Shaping an antibody around a helical phenylalanine

A phenylalanine sits on one helix of SH3 domain-binding glutamic acid-rich-like protein 3, from the Otophysi group of fishes, and the starting antibody Fv surrounded it with nonpolar side chains. Every structure and outcome here was computed, and none was measured.

Target: MPIIIYMSSASGSKEIKKQQEAIFRFLDAKHIRYYAKDITLHSFLKAEMREKVGNPSALPPQVFNGSQYCGDYEAFSDAMERRMPLSFFKMDS

Starting antibody: VH: EVQLVESGGGLVQPGGSLRLSCATSGFSLSSNMMSWVRQPPGKALEWLGFIAKGSRGGTTEYSASVKGRFSISRDNSQSILYLQMNTLRAEDSATYYCARYDDDPMTMDYWGQGTSVTVSS VL: DIVMTQSPSSLAVSAGEKVTMSCKSSQSRLNGKNVEIPLAWYQQKPGQSPKLLIYWNEKRQSGVPDRFTGSGSGTDFTLTINGVQAEDLAVYYCKQFDFGHTFGGGTKLELK

The two are predicted to dock like this:
Amino acid sequence: MPIIIYMSSASGSKEIKKQQEAIFRFLDAKHIRYYAKDITLHSFLKAEMREKVGNPSALPPQVFNGSQYCGDYEAFSDAMERRMPLSFFKMDS
Amino acid sequence: EVQLVESGGGLVQPGGSLRLSCATSGFSLSSNMMSWVRQPPGKALEWLGFIAKGSRGGTTEYSASVKGRFSISRDNSQSILYLQMNTLRAEDSATYYCARYDDDPMTMDYWGQGTSVTVSS
Amino acid sequence: DIVMTQSPSSLAVSAGEKVTMSCKSSQSRLNGKNVEIPLAWYQQKPGQSPKLLIYWNEKRQSGVPDRFTGSGSGTDFTLTINGVQAEDLAVYYCKQFDFGHTFGGGTKLELK
């Protein structure tokens, strides 16, 4: 299933930009293809992201494998610390 | 069974208005993003716009070719999607389709049979 | 803005032959090196409305025969039909979901 990332290309938050880039750099380094849904391009994508996460305050980045929710940056970072990043993407389970 | 049925097409004069209807069944209209696509005779498909999901009609977006002249709306209680076409021109002559988007994978998975619009003096 | 260019505009082949048609985007992917914008292929038989054939570049919609194969990434995409059948007579359109939501101009498949 494809990796899908809700992201913001125009975020005013330096932290969100760093978080997104860390996930992108990991996927690029592993040669894993991913699709982006840029919530700044279409307002409905922000609402869609929050509905699928189940959190009306959710912020990008939010990561899915197909329809399966993988998590946010904190979950990704935790998986990296545990040396299990492919499990975060639901690719080893 | 998912069904989409367009109606309301016909002959209209340049500068006129026409409202198309798309009767939907077999799914929740409010829970789905919907689109209108047209096809002039013998020509390619042209996307016109969409309406996002939502109980209050949802956010709309339009192609540059129709923005400001066309509007998409829906009546979720009647399960009807609408396309209001104003200031019609000869180049708006086409078969008009309504389609349901599947959010994942952002494709139009069900289409209606189409309704024909002819703009002619 | 994004223009989807399909080639050839038409072709005629014999039943059982392999057919390949191309779809090219005028712009690369949104926001990055390996970021993709999903591409879909639609089939429109004469007198009928379009039908979704391929999504996510290469995934077959339910009920689509395995002779239909989508491939490609970036700006270059291909639809292949391995062993064309009479019912495959149609115009094939590609589309990415991005700015402008444009369809390609179509490739008309005819059987000799």

Antibody residues are tagged HC (heavy chain) or LC (light chain) and numbered sequentially along each chain. Untagged residues, such as that phenylalanine, Phe44, belong to the target. Each variant was made from, and compared with, the best design so far.

1. The first variant changed LC Lys33 to Arg and LC Trp56 to Asp. The lysine had grazed Asp28, while the tryptophan lay against Pro2, Ile4 and Tyr35. Predicted affinity decreased sharply, and no reliable pose emerged. Putting a small charge against a nonpolar patch is the likelier culprit, though the substitutions were not separated.

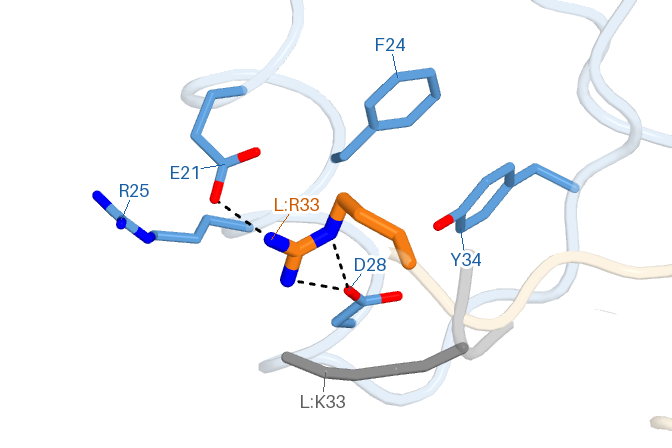
LC Lys33 to Arg near Phe24 and Asp28, with the old side chain gray, the new one orange and target residues blue. Here and below, any dashes link polar atoms that lie close in one sampled model; the text counts only contacts that most of the models share.

2. HC Ala52, which touched Phe44, became Gly, and HC Lys53, which brushed Glu51, became Arg. The pair decreased predicted affinity and left the pose uncertain. Glycine may have removed a useful methyl group or loosened the loop.

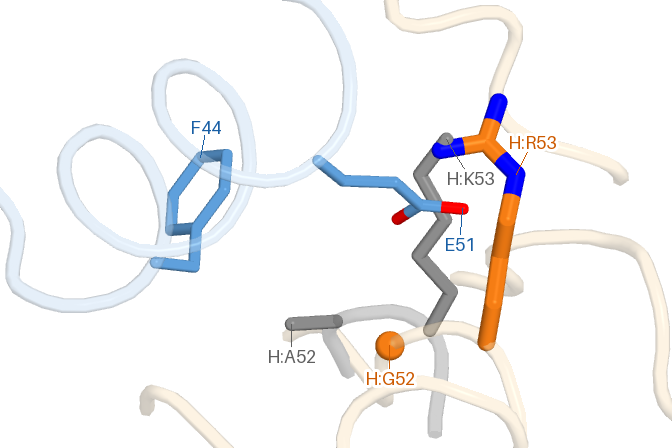
HC Ala52 to Gly and HC Lys53 to Arg, beside Phe44 and Glu51.

3. This variant combined LC Glu36 to Asp with LC Asn57 to Asp. The glutamate had packed against Arg33 and Tyr35, with a salt bridge to Arg33 and a backbone hydrogen bond to Tyr34; the asparagine barely reached Arg33 and Tyr35. Predicted affinity held about steady. Both aspartates paired with Arg33, but LC Asp36 lost the packing and backbone bond, so gain and loss may have cancelled.

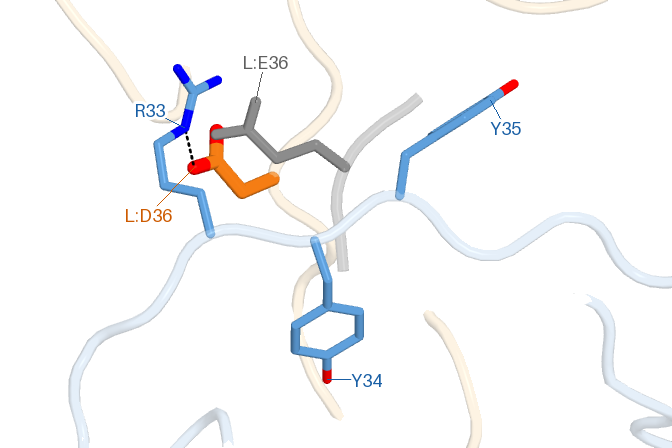
LC Glu36 to Asp, with Arg33, Tyr34 and Tyr35.

4. HC Met33, against Phe44, became Leu, and LC Phe99, against Leu41, became Trp. There was little change in predicted affinity. Both replacements kept the same partners, suggesting some tolerance for other hydrophobic shapes.

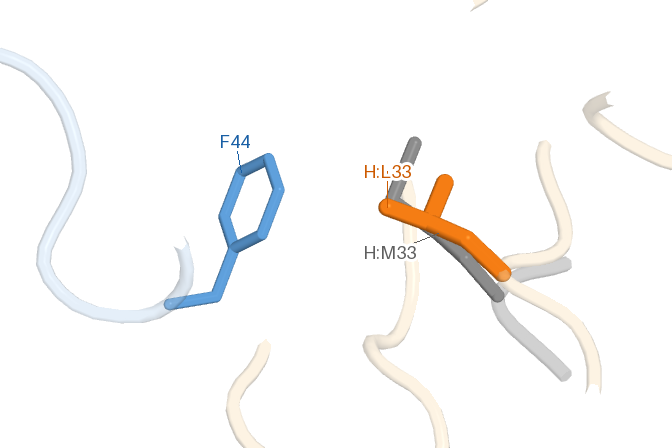
HC Met33 to Leu beside Phe44.

5. Here the substitutions were HC Phe50 to Asp and LC Asn34 to Tyr, at positions touching Phe44 and Tyr34 respectively. Predicted affinity decreased, and the complex could not be modelled with confidence. A carboxylate is a poor partner for a phenyl ring, but the bulky tyrosine could also have interfered.

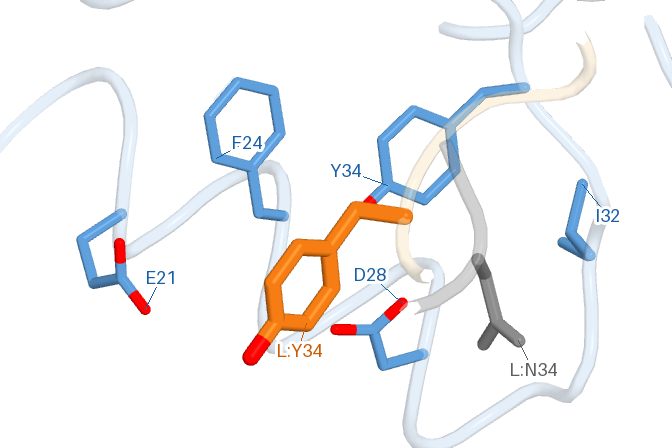
LC Asn34 to Tyr, laid onto the earlier pose near Asp28, Ile32 and Tyr34.

6. HC Arg56, with no stable target contact, became Tyr, while LC Asn57, at the fringe of Arg33 and Tyr35, became Glu. Predicted affinity increased, making this the best design so far. The tyrosine lay across Phe44, Ala47, Glu48 and Glu51 and hydrogen-bonded to Glu51. The glutamate formed a salt bridge with Arg33 and a hydrogen bond to Tyr35. Either could explain the gain: a ring with a polar tip suits that mixed helical surface, and an acid complements the arginine.

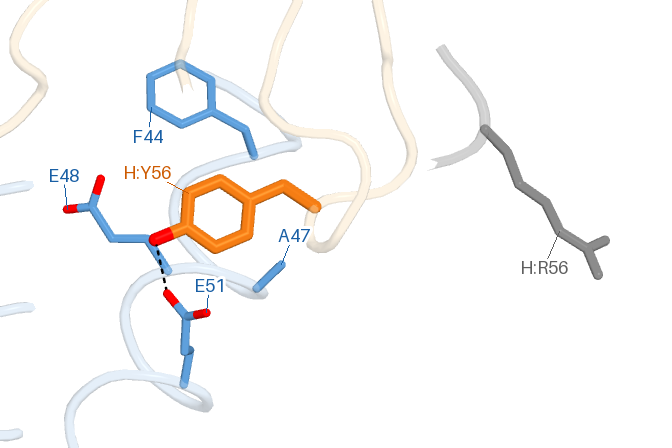
HC Arg56 to Tyr, shown in the new pose with Phe44, Ala47, Glu48 and Glu51.

7. HC Ala52 to Arg was paired with LC Lys33 to Gln. The alanine had sat against Phe44, and the lysine just reached Asp28. A steep decrease in predicted affinity followed, with no dependable pose. Arginine probably crowded the space around Phe44, although losing the lysine's charge may have contributed.

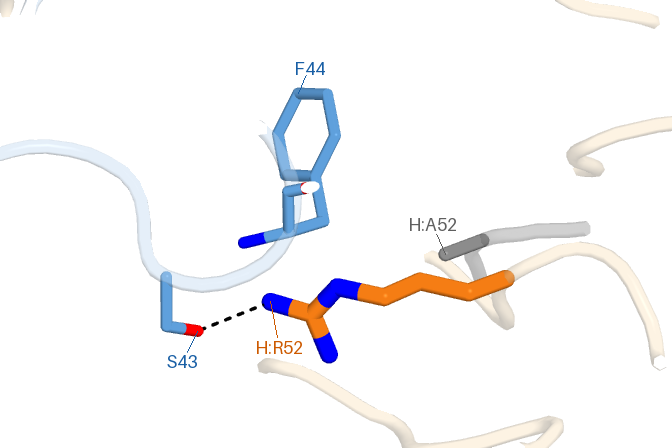
HC Ala52 to Arg near Ser43 and Phe44.

8. Two rings were exchanged: HC Phe50 to Met and LC Phe97 to Ile. Both had touched Phe44, and the light-chain ring also met His42. Predicted affinity was essentially unchanged. Methionine, flexible and nonpolar, maintained the Phe44 contact, whereas isoleucine found no steady partner.

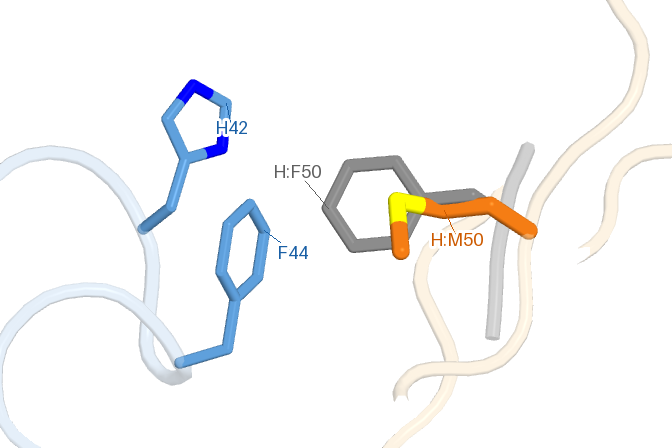
HC Phe50 to Met, with His42 and Phe44.

9. LC Phe97 to Ile was then made alone, again removing the ring that met His42 and Phe44. This time predicted affinity decreased. The isoleucine made no lasting contact, and LC Asn34 slipped off Tyr34. The shorter side chain apparently could not span the gap, and the comparison hints that HC Met50 had compensated in variant 8.

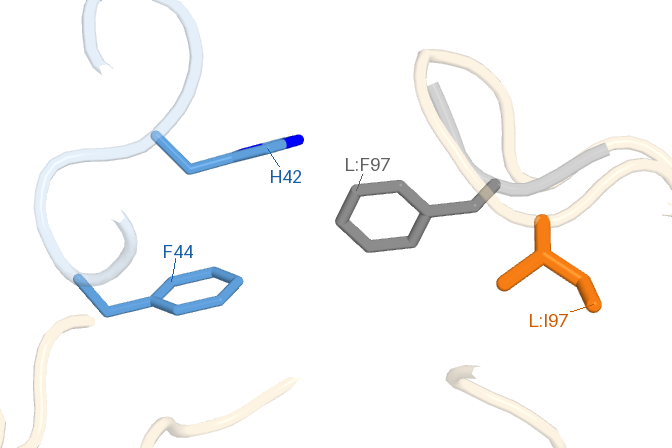
LC Phe97 to Ile, with His42 and Phe44.

10. LC Phe99, resting on Leu41, became Val. Predicted affinity increased, and the substitution was kept. Valine still reached Leu41; elsewhere, LC Asn34 gained a backbone hydrogen bond to Asp28 and LC Trp56 lost touch with Met1. A smaller side chain may have let the light chain settle differently, but the local contacts do not explain the gain.

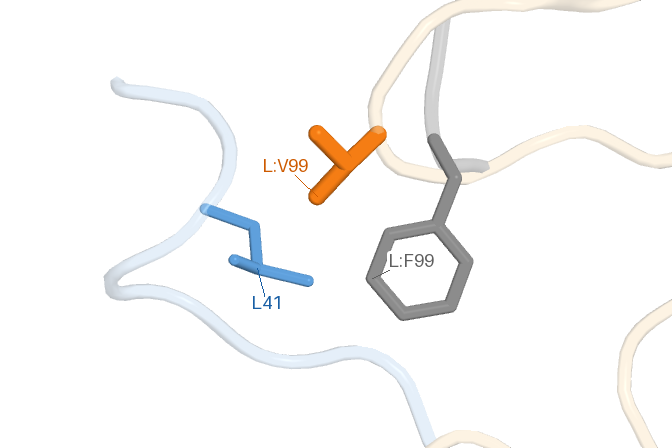
LC Phe99 to Val beside Leu41.

11. This variant took LC Gly32 to His and LC Pro38 to Thr. The glycine had no regular partner, while the proline pressed on Tyr35. Together they increased predicted affinity, and both were carried forward. Histidine hydrogen-bonded to Glu21 and Asp28 and packed against Phe24 and Asp28, while threonine only skimmed Tyr35. LC Asp98 and LC Val99 also gained backbone hydrogen bonds to His42. Histidine seems the likelier contributor, since its ring can both cover an aromatic neighbor and donate hydrogen bonds to acids.

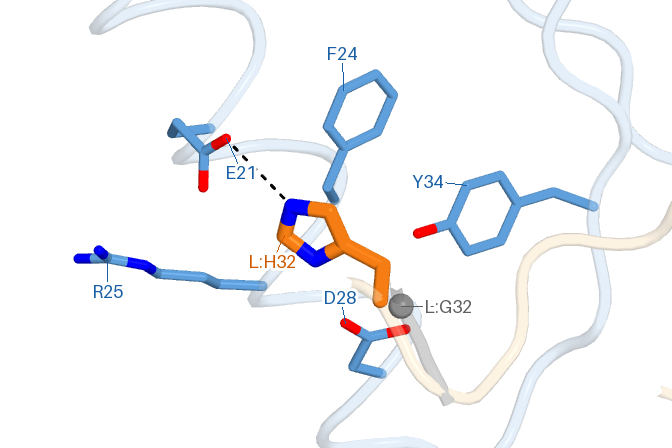
LC Gly32 to His among Glu21, Phe24 and Asp28.

12. HC Met106, a Phe44 contact, became Asp, and LC Thr38, barely on Tyr35, reverted to Pro. The result was an increase in predicted affinity and a new best design so far. Proline regained its Tyr35 packing. The aspartate took over a salt bridge to Lys37 from HC Asp104, despite lying near the like-charged Glu48, and HC Lys53 and HC Ser55 both engaged Glu51. Restored packing, rearranged charge pairs or both may have outweighed the lost methionine.

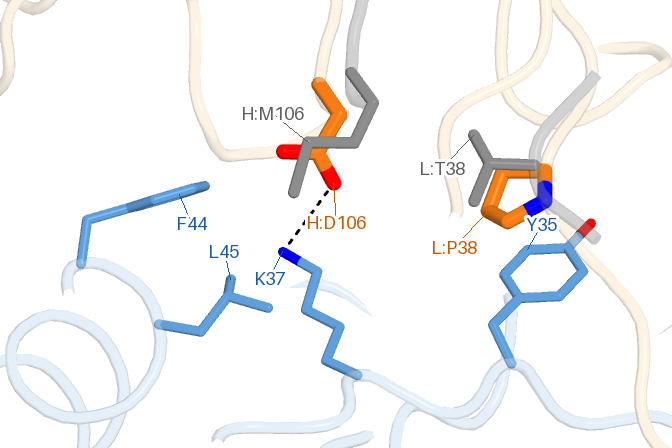
HC Met106 to Asp and LC Thr38 to Pro, with Tyr35, Lys37 and Phe44.

13. LC Asn31 and LC Lys59 both became Tyr. The asparagine had no consistent contact, and the lysine grazed Met1. Predicted affinity decreased markedly. LC Tyr31 reached Met7 and Phe24, and LC Tyr59 reached Met1 and Pro2. However, LC Arg29 lost its Asp38 salt bridge and Leu41 packing, and LC Asn34 left His31. The added bulk may have displaced a well-seated loop, costing more than the new contacts supplied.

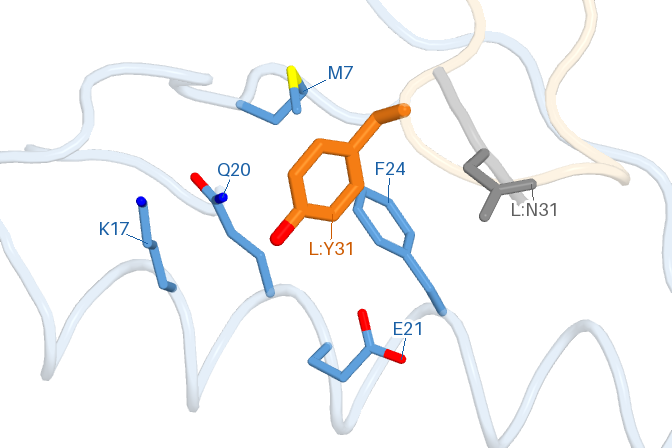
LC Asn31 to Tyr, shown in the new pose near Met7, Glu21 and Phe24.

14. LC Lys59 to Tyr, at the edge of Met1, was next combined with LC Val35 to Ala, which trimmed a side chain touching Tyr34. These substitutions decreased predicted affinity. Alanine still met Tyr34 and the tyrosine met Pro2, but LC Trp56 lost Met1. Thinner packing or a disturbed tryptophan could be responsible.

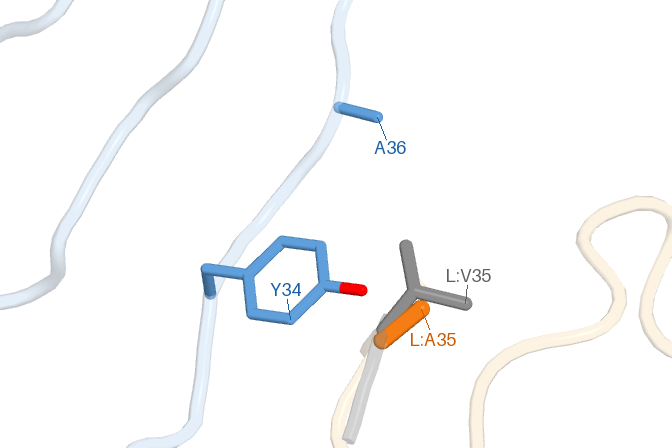
LC Val35 to Ala, with Tyr34 and Ala36.

15. HC Tyr56 became Ala and LC Phe97 became Leu. The tyrosine had covered Phe44, Ala47, Glu48 and Glu51, and the phenylalanine had met His42 and Phe44. The decrease in predicted affinity was large. Alanine scarcely reached Ala47, and leucine only brushed Lys37. Stripping two rings from Phe44, along with a hydrogen bond to Glu51, is a plausible cause.

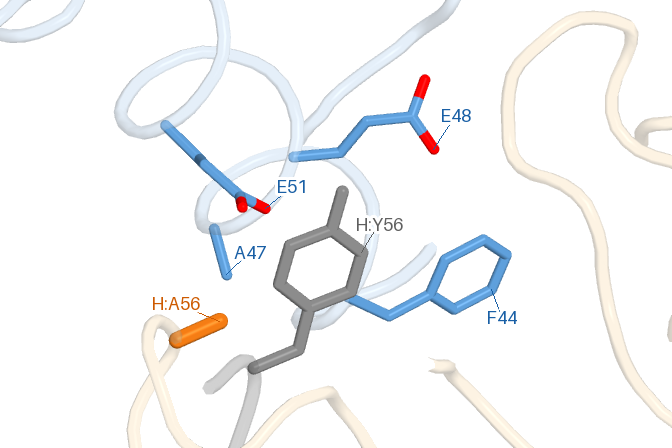
HC Tyr56 to Ala, facing Phe44, Ala47, Glu48 and Glu51.

16. LC His32 to Asp was combined with LC Phe97 to Ile. The histidine had bonded to Glu21 and Asp28 and touched Phe24; the phenylalanine had contacted His42 and Phe44. Predicted affinity decreased steeply, and neither replacement held a stable contact. The acidic patch probably repelled the aspartate, adding to the isoleucine penalty seen in variant 9.

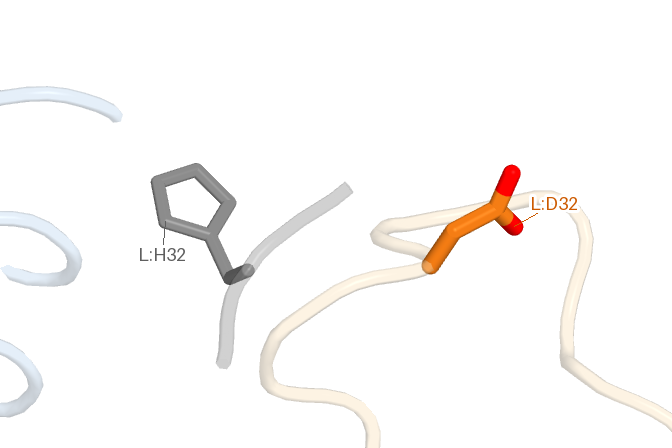
LC His32 to Asp, shown in the new pose with no target residue close enough to draw.

Variant 12 was the best overall, with a confidently modelled interface and far higher predicted affinity than the start. It differed by HC Tyr56, HC Asp106, LC His32, LC Glu57 and LC Val99.

Final antibody: VH: EVQLVESGGGLVQPGGSLRLSCATSGFSLSSNMMSWVRQPPGKALEWLGFIAKGSYGGTTEYSASVKGRFSISRDNSQSILYLQMNTLRAEDSATYYCARYDDDPDTMDYWGQGTSVTVSS VL: DIVMTQSPSSLAVSAGEKVTMSCKSSQSRLNHKNVEIPLAWYQQKPGQSPKLLIYWEEKRQSGVPDRFTGSGSGTDFTLTINGVQAEDLAVYYCKQFDVGHTFGGGTKLELK

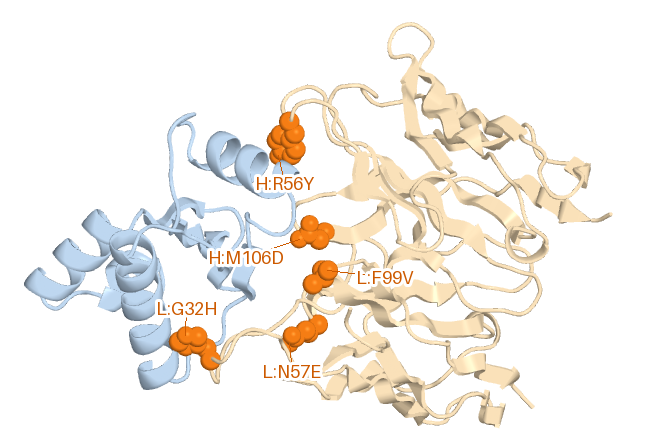
The final complex, with the target pale blue, the antibody pale orange and changed side chains as orange spheres.

For this target, the predictions favor a largely nonpolar cradle around Phe44: aromatic rings at HC Tyr56 and LC Phe97, supported by hydrophobic side chains at HC 33 and HC 50. They also favor LC Trp56 and LC Pro38 against Tyr35, and a compact valine at LC 99, whose backbone bonded to His42.

Around that packing, the favored designs matched the target's charges. LC Glu36 and LC Glu57 faced Arg33, HC Asp106 faced Lys37, HC Asp104 faced Lys52, HC Lys53 faced Glu51 and LC Arg29 faced Asp38. LC His32 supplied hydrogen bonds between Glu21 and Asp28.

The predictions argue most directly against isoleucine at LC 97. With less certainty, because the substitutions came in pairs, they disfavor aspartate at HC 50, LC 32 or LC 56, glycine or arginine at HC 52, and tyrosine at LC 31, LC 34 or LC 59. Extra contacts are not expected to pay if they dislodge those already in place.